Mutating a nanobody against a Lokiarchaeota PIN domain protein

The target is a PIN domain-containing protein from a Candidatus Lokiarchaeota archaeon, or possibly one domain of it: MIILDISSAIHILNGNESLKNVIDKFGADKFGITSPTIFELYHGIYKLRYLKRKIPELNFENLLEDLEDFIKQLHVFSLNERAANLGAKIHMELKGKRQEIDVFDCLIAAIIITNGFKQIITRNQKHFEKIKELVLYTF

The starting binder is a 112-residue nanobody: EVQLVESGGGLVQAGGSLRLSCVASGIDLDSLFIAWYRQPPGNERDWVATILARKAVFADSVKGRFTVSRDNAKNTLYLQMNSLEPEDTATYYCWDVLSDIWGQGTLVTVSS

Structure prediction before any mutation:
């Protein structure tokens, strides 16, 4: 199981590669996505609809449909109490070492670790390199 | 750490063409969810285009006249604006929707 972060999820969405081609390239049986990443993807689409107010309803619905279709191809891993606890610990341990990373990246890492996984594919290696439990891949 | 810089604005006659650039730094362009907005003088920012899921979607007012292309080697997104009208006069911004990072903007003035 290899987990996508927001950068790799967006890269697949924006790129010319299908999710099948990504699976074949990395030799993984399956890819997963975490609920913090799902939140950020939907949050971006809702910004276009509710904050800027100019995107038409049909264009907004088409973006939502494309995102839903992408997520349906992935295993979804949700934030639970164990992952929330570990994510808070990771964030504060790194902050104490002057190596702070974003809170959502800590939550992503914690969800991976608490599910017994270690493999993440990311375009933001600097975000995760301080978390020794993770094995980082990139496109 | 993500930064966006627009360029390519200027004065152009109605019916003319202009190409805007949005240069990304701090992350690969393909890892960004970019939208183009424009702010006409004295008005709020209006949506122009959204680039996600392998295609660009355009506002009706620019559809068929504006297109988007990429140069990944330069980490640059282009907005090609054809058949420009005085109503297209605005400051144009690129915006990374996910990180909420805006560029500084580039002014386009279309004279009749």
């Amino acid at each position: 199981m290899i987990i996508l972060d927001i950068s790799s999820a967006i890269h697949i969405l924006n790129g010319n590669e299908s999710l099948k081609n990504v699976i074949d390239k990395f030799g993984a049986d399956k890819f997963g996505i975490t609920s913090p990443t799902i939140f950020e993807l939907y949050h971006g689409i809702y910004k276009l609809r509710y904050l800027k107010r100019k995107i038409p309803e049909l264009n907004f619905e088409n973006l939502l449909e494309d995102l839903e279709d992408f997520i349906k191809q992935l295993h979804v891993f949700s934030l639970n109490e164990r992952a929330a606890n570990l994510g808070a610990k990771i964030h504060m341990e790194l902050k104490g070492k002057r190596q702070e990373i974003d809170v959502f990246d800590c939550l992503i890492a914690a969800i991976i670790i608490t599910n017994g996984f270690k493999q993440i594919i990311t375009r933001n290696q600097k975000h995760f390199e301080k978390i020794k439990e993770l094995v980082l891949y990139t496109f | 750490e993500v930064q966006l810089v627009e360029s390519g604005g200027g004065l152009v006659q109605a019916g003319g063409s202009l190409r805007l650039s949005c240069v990304a730094s701090g992350i690969d362009l393909d890892s960004l969810f970019i939208a183009w907005y424009r702010q006409p003088p004295g008005n709020e920012r209006d949506w122009v285009a959204t680039i996600l899921a392998r295609k660009a979607v355009f506002a009706d007012s620019v559809k068929g006249r504006f297109t988007v292309s990429r140069d990944n080697a330069k980490n640059t997104l282009y907005l090609q604006m054809n058949s420009l009208e005085p109503e297209d006069t605005a400051t144009y911004y690129c915006w990374d929707v996910l990180s909420d990072i805006w560029g500084q903007g580039t002014l386009v003035t279309v004279s009749s």

The site is mostly helical. The target offers a hydrophobic surface that includes Ile6, Ile10, Leu13, Ile45, Leu48 and Leu63, along with polar His11 and Asn14 and charged Lys47, Asp66 and Arg123. All structures and binding outcomes here are predictions, with no experimental measurements behind them.

Numbering is sequential along each chain and follows no antibody scheme. Below, target residues are labelled as such, and all others are the binder's. Each variant is built on the current lead, the best design so far.

The model suggests that serine 31 to arginine, threonine 50 to leucine, leucine 98 to valine and aspartate 100 to asparagine together leave affinity far lower than before. In the starting design, Ser31 in CDR1 rests against target Ser7 and Leu98 in CDR3 against target Ile6 and Ile10, while Thr50 and Asp100 only graze the surface. The variant cannot be placed reliably on the target, so its contacts offer no explanation.

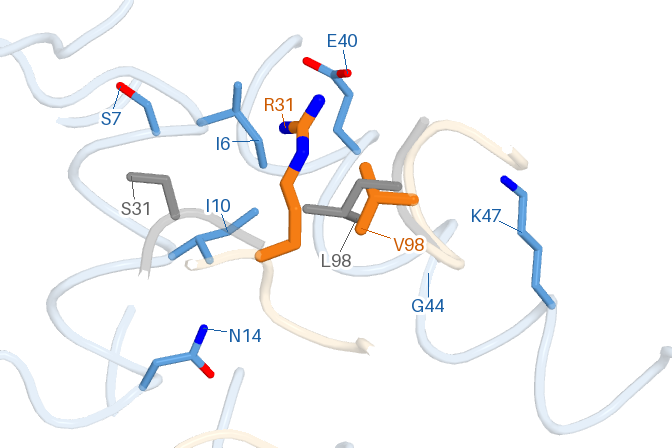
Leucine 98 to valine and serine 31 to arginine, with old side chains gray, new ones orange, and target residues including Ile6, Ser7 and Ile10 blue. Each close-up shows one of several predicted models, with close polar atoms joined by dashes; the text follows the consensus of the predictions, so the two can differ.

With aspartate 28 to threonine and valine 97 to isoleucine, predicted affinity seems about the same as the current lead's. Position 28 trades a salt bridge with target Arg123 for a hydrogen bond to target His11. Ile97 meets target Gly44, Lys47 and Leu48 just as valine does, which suggests room for the extra carbon. The starting design remains the lead.

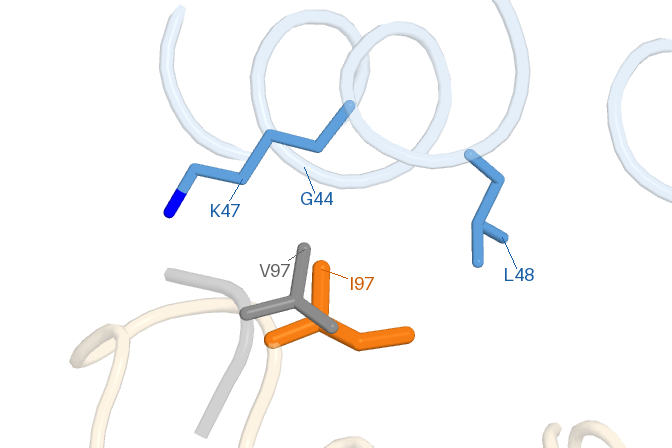
Valine 97 to isoleucine beside target Gly44, Lys47 and Leu48.

Combining aspartate 28 to threonine, phenylalanine 33 to tryptophan, leucine 52 to isoleucine and arginine 54 to glycine has little effect on predicted binding. Where Phe33 touches target Ile45 and Leu48, the larger Trp33 spans target Ile10, Leu41, Gly44 and Ile45. In CDR2, Ile52 shifts from target Leu63 to target Leu13, and Gly54 bonds to that residue's backbone. Thr28 gives up the salt bridge with target Arg123, but Asp30 forms one. Gains and losses may cancel, and nothing is kept.

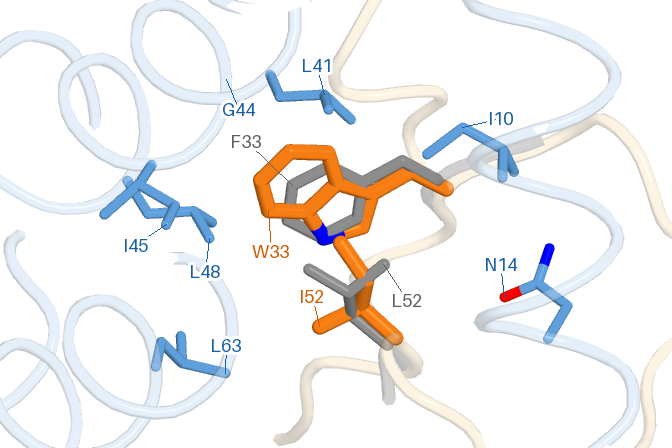
Phenylalanine 33 to tryptophan and leucine 52 to isoleucine among target Ile10, Leu41, Ile45 and Leu63.

Compared with the current lead, phenylalanine 33 to tryptophan with arginine 54 to phenylalanine produces tighter modelled binding. Trp33 retains target Ile45 and Leu48 and adds target Ile10 and Gly44. Phe54 replaces arginine's hydrogen bond to target Gly15 with a backbone bond to target Leu13, and lies against target Asn14 and Gly15. The broader indole plausibly covers the hydrophobic surface better, though neither mutation is tested alone. Both are carried forward.

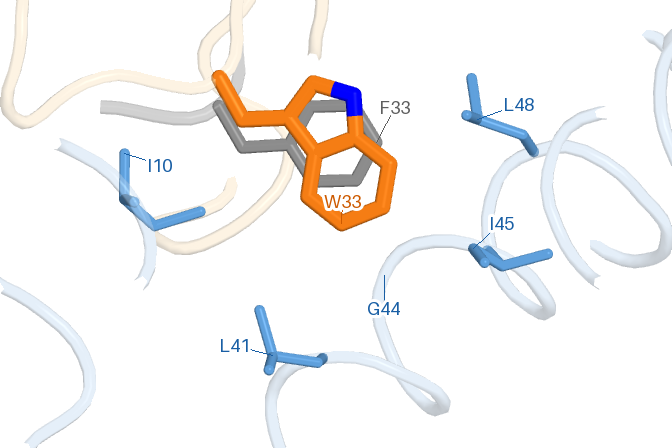
Phenylalanine 33 to tryptophan with target Ile10, Gly44, Ile45 and Leu48.

Leucine 52 to isoleucine with lysine 55 to arginine is computed to be roughly neutral for binding. Either aliphatic residue at 52 touches target Leu13, and either positive charge at 55 pairs with target Asp66, as suits such conservative swaps. Framework Glu44 loses its salt bridge with target Arg53 at no evident net cost. The lead is unchanged.

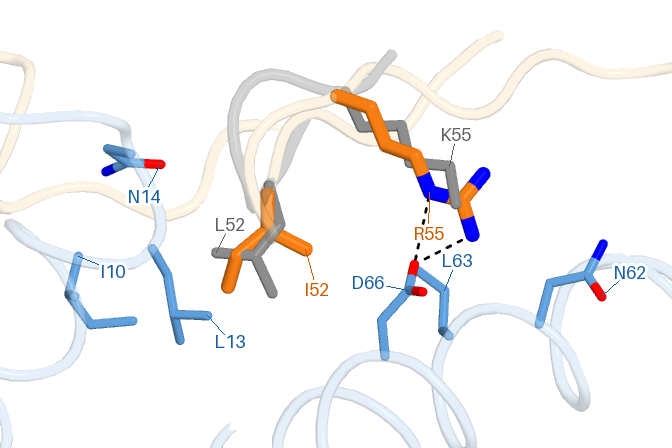
Leucine 52 to isoleucine and lysine 55 to arginine near target Leu13, Leu63 and Asp66.

The thing to know about aspartate 28 to serine with leucine 32 to isoleucine is that it weakens the predicted interaction. Ser28 holds target Arg123 by a hydrogen bond in place of a salt bridge, and Ile32 preserves the backbone bond to target Asn14. Neighbouring Ser31 loses its hydrogen bonds to target His11, so a branch close to the backbone at 32 may disturb the loop. The pair is dropped.

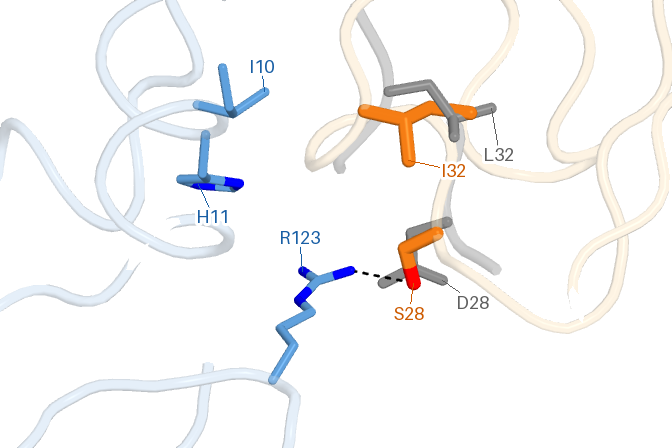
Aspartate 28 to serine and leucine 32 to isoleucine with target Ile10, His11 and Arg123.

The model suggests that aspartate 28 to asparagine, serine 31 to aspartate and leucine 98 to serine leave affinity much lower than before. Asn28 loses the salt bridge with target Arg123, although Asp31 supplies another. Ser98 keeps the backbone bond to target Lys47 but no longer covers target Ile6 and Ile10. A small polar group suits that hydrophobic patch poorly and is the likeliest cause. The lead stands.

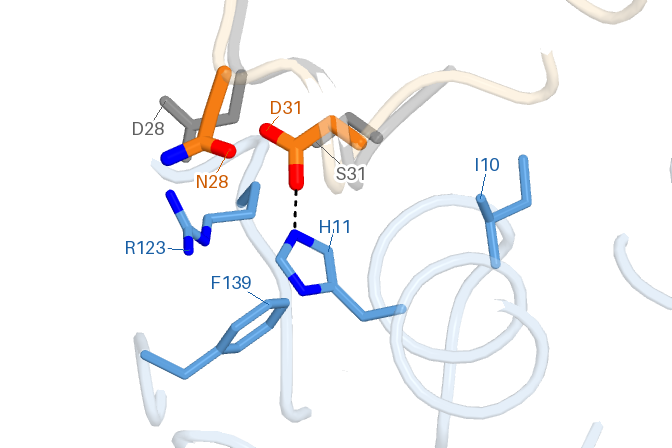
Serine 31 to aspartate and aspartate 28 to asparagine near target His11, Arg123 and Phe139.

With serine 31 to threonine, leucine 32 to alanine and lysine 55 to arginine, predicted affinity is higher than the current lead's. Ser31 hydrogen bonds to target His11, whereas Thr31, with its added methyl, nestles among target Ser7, His11, Arg123 and Phe139. Ala32 keeps the backbone bond to target Asn14, and Arg55 the salt bridge with target Asp66. Asp30 gains polar links to target His11, Asn16 and Arg123, suggesting that CDR1 as a whole sits better. All three mutations join the lead.

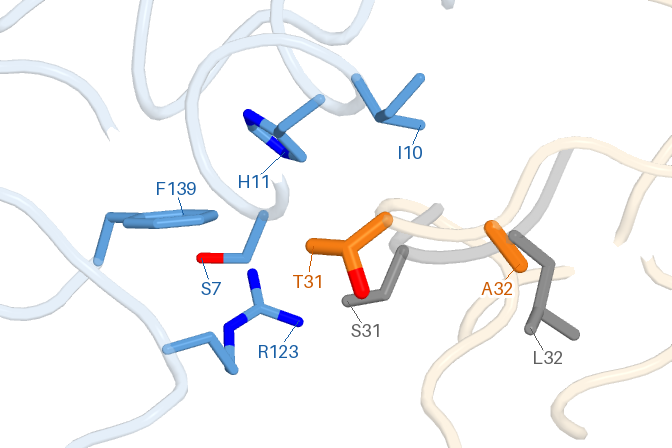
Serine 31 to threonine and leucine 32 to alanine with target Ser7, His11, Arg123 and Phe139.

Leucine 29 to valine with leucine 98 to isoleucine has essentially no effect on computed binding. Position 29 only brushes target Asn14 either way. Ile98 covers target Ile6 and Ile10 as leucine does, so the patch appears to accept either isomer. This variant is set aside.

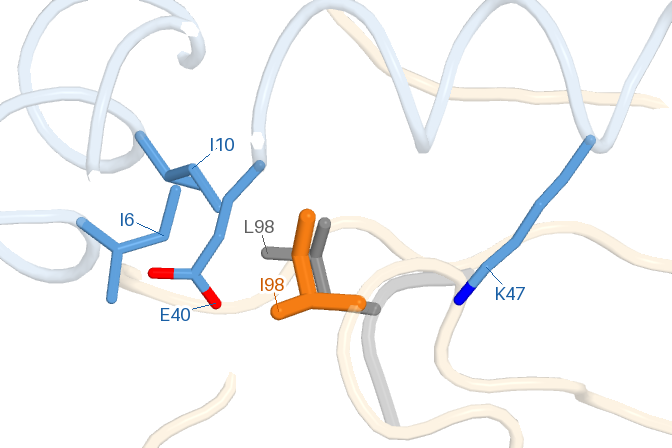
Leucine 98 to isoleucine beside target Ile6, Ile10 and Lys47.

Against the current lead, leucine 52 to isoleucine, valine 57 to leucine, valine 97 to isoleucine and leucine 98 to isoleucine produce tighter predicted binding. Ile52 moves from target Leu13 to target Leu63, which the longer Leu57 also reaches while still touching target Asn59. Ile97 adds packing against target Lys47 and Leu48, and Ile98 keeps leucine's contacts. Only Leu57 has not appeared in a neutral variant, but small hydrophobic gains could be adding up, so it cannot take sole credit. All four are kept.

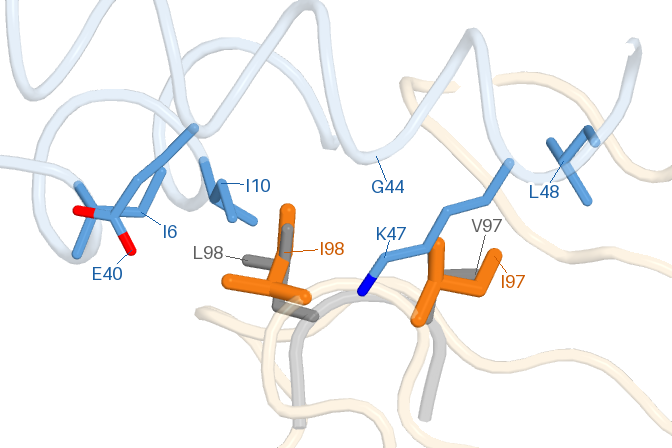
Leucine 98 to isoleucine and valine 97 to isoleucine with target Ile6, Ile10, Lys47 and Leu48.

Threonine 31 to aspartate with alanine 53 to isoleucine comes out about neutral in the model. Asp31 gives up packing against target Ser7 and Phe139 and bonds to target His11 and Arg123, while Asp30 loses those same bonds. The polar links thus seem merely to change hands. Ile53 adds contact with target Leu13, Leu63 and Asp66, yet the lead stays as it is.

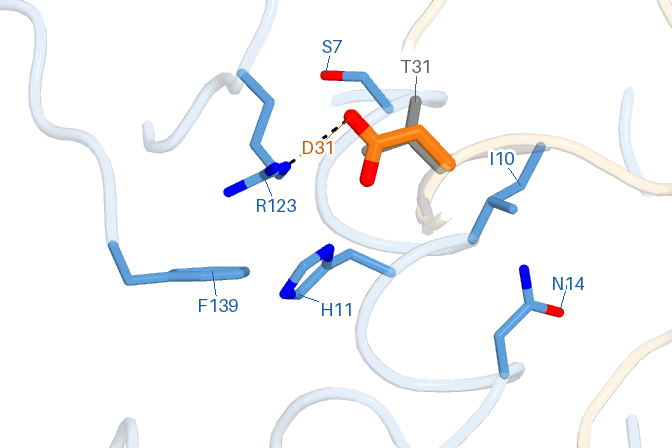
Threonine 31 to aspartate among target Ser7, His11, Arg123 and Phe139.

The main point about tryptophan 33 to tyrosine, tryptophan 95 to threonine and aspartate 100 to isoleucine is that together they greatly weaken the predicted interaction. In the lead, Trp33 covers target Ile10, Leu13, Leu41 and Ile45 and hydrogen bonds to target Asn14. Trp95 lies against target Lys47 and Leu51, and Asp100 is peripheral. Losing both indoles probably removes much buried surface, but the model finds no trustworthy arrangement of the complex to confirm this. The variant is discarded.

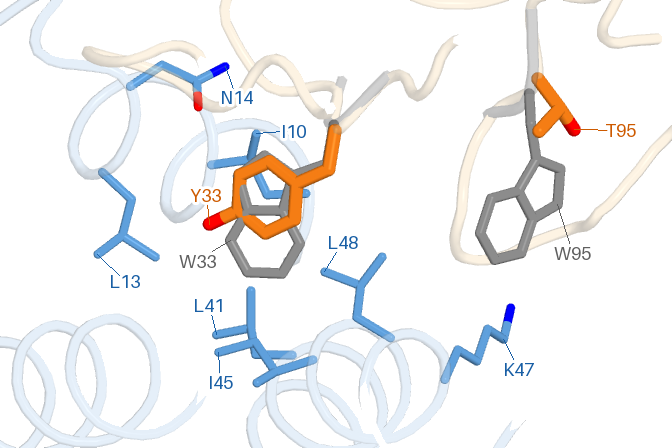
Tryptophan 33 to tyrosine and tryptophan 95 to threonine, laid onto the earlier design's pose, with target Ile10, Asn14, Ile45 and Lys47.

The model suggests that isoleucine 52 to leucine with isoleucine 98 to glycine leaves affinity lower than before. Leu52 still touches target Leu63. Gly98 retains the backbone bond to target Lys47 but has no side chain for target Ile6 and Ile10. That loss is the probable cause, in line with the valine and serine variants at 98. Neither mutation is kept.

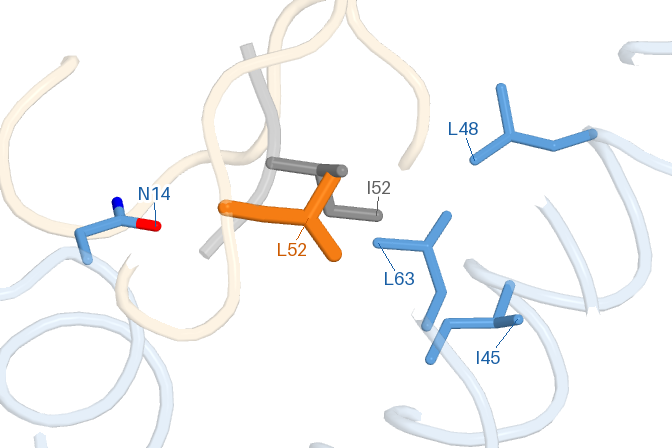
Isoleucine 52 to leucine near target Ile45, Leu48 and Leu63.

With alanine 53 to leucine and arginine 55 to isoleucine, modelled affinity appears much the same as the current lead's. Leu53 adds contact with target Leu13 and Leu63, while Ile55 forfeits the salt bridge with target Asp66 and hardly reaches the surface. New packing may offset the lost charge pair, or both may matter little. The lead is retained.

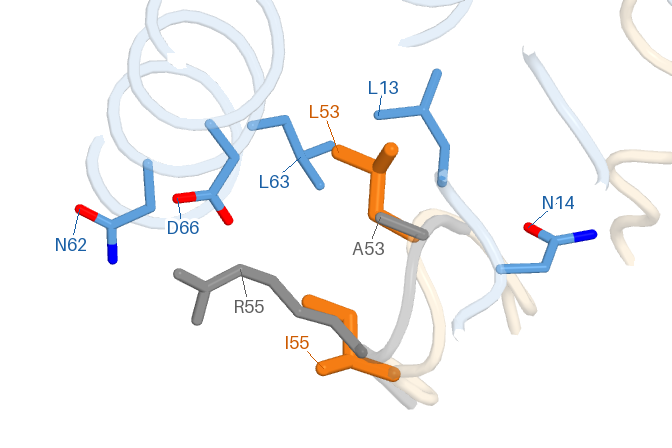
Alanine 53 to leucine and arginine 55 to isoleucine with target Leu13, Leu63 and Asp66.

Aspartate 28 to tyrosine with leucine 57 to threonine has no clear effect on predicted binding. Tyr28 leans on target Arg123 without a salt bridge, and Thr57 loses target Leu63 and only skims target Asn59. This suggests that neither the charge at 28 nor the leucine at 57 is essential. Neither mutation is adopted.

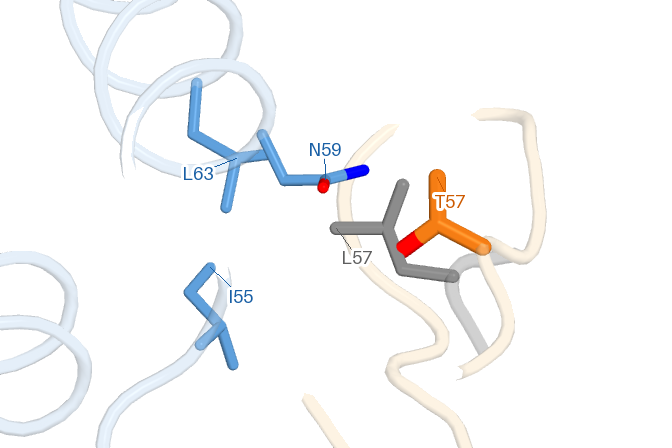
Leucine 57 to threonine beside target Ile55, Asn59 and Leu63.

Relative to the current lead, phenylalanine 54 to glycine with alanine 56 to isoleucine produces tighter computed binding. Gly54 loses the backbone bond to target Leu13 and most contact with target Asn14, and position 56 has no stable target contact before or after. The contacts do not explain the gain. Glycine might ease the CDR2 turn, though its earlier appearance brings no net benefit. Both mutations are kept.

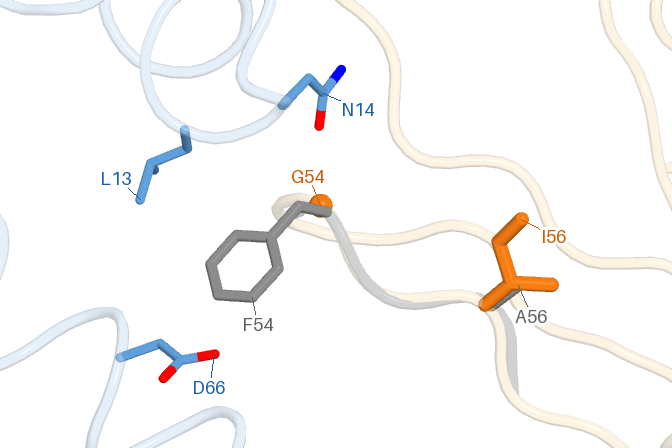
Phenylalanine 54 to glycine and alanine 56 to isoleucine with target Leu13, Asn14 and Asp66.

This last variant is the best overall and is predicted to bind far better than the start. Its new residues are Thr31, Ala32, Trp33, Ile52, Gly54, Arg55, Ile56, Leu57, Ile97 and Ile98, giving this sequence: EVQLVESGGGLVQAGGSLRLSCVASGIDLDTAWIAWYRQPPGNERDWVATIIAGRILFADSVKGRFTVSRDNAKNTLYLQMNSLEPEDTATYYCWDIISDIWGQGTLVTVSS

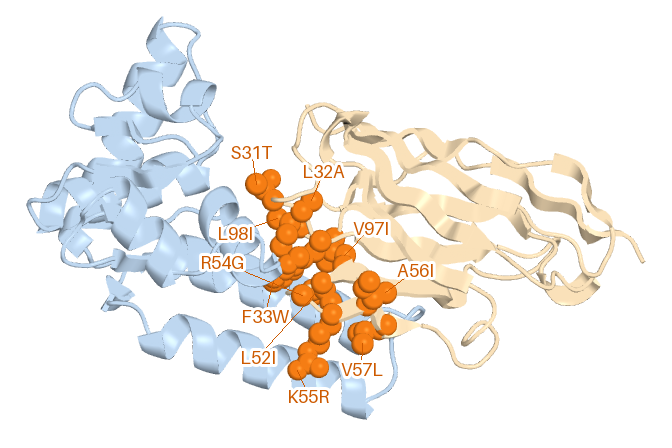
The whole final complex, with the target pale blue, the binder pale orange and side chains that differ from the start as orange spheres.

The predictions favor a binder that covers the target's hydrophobic helices with large nonpolar side chains: tryptophan at 33 and probably 95, leucine or isoleucine at 52 and 98, and valine or isoleucine at 97. At the polar edge they favor Thr31 and a small Ala32 together, with Asp30 engaging target His11 and Arg123. In CDR2 they favor Gly54 paired with Ile56. Positions 28, 53, 55 and 57 appear tolerant, and the salt bridges from 28 and 55 look replaceable. The changes to avoid are replacing both interface tryptophans with smaller residues and shrinking the side chain at 98, since every variant that does either is predicted to bind more weakly.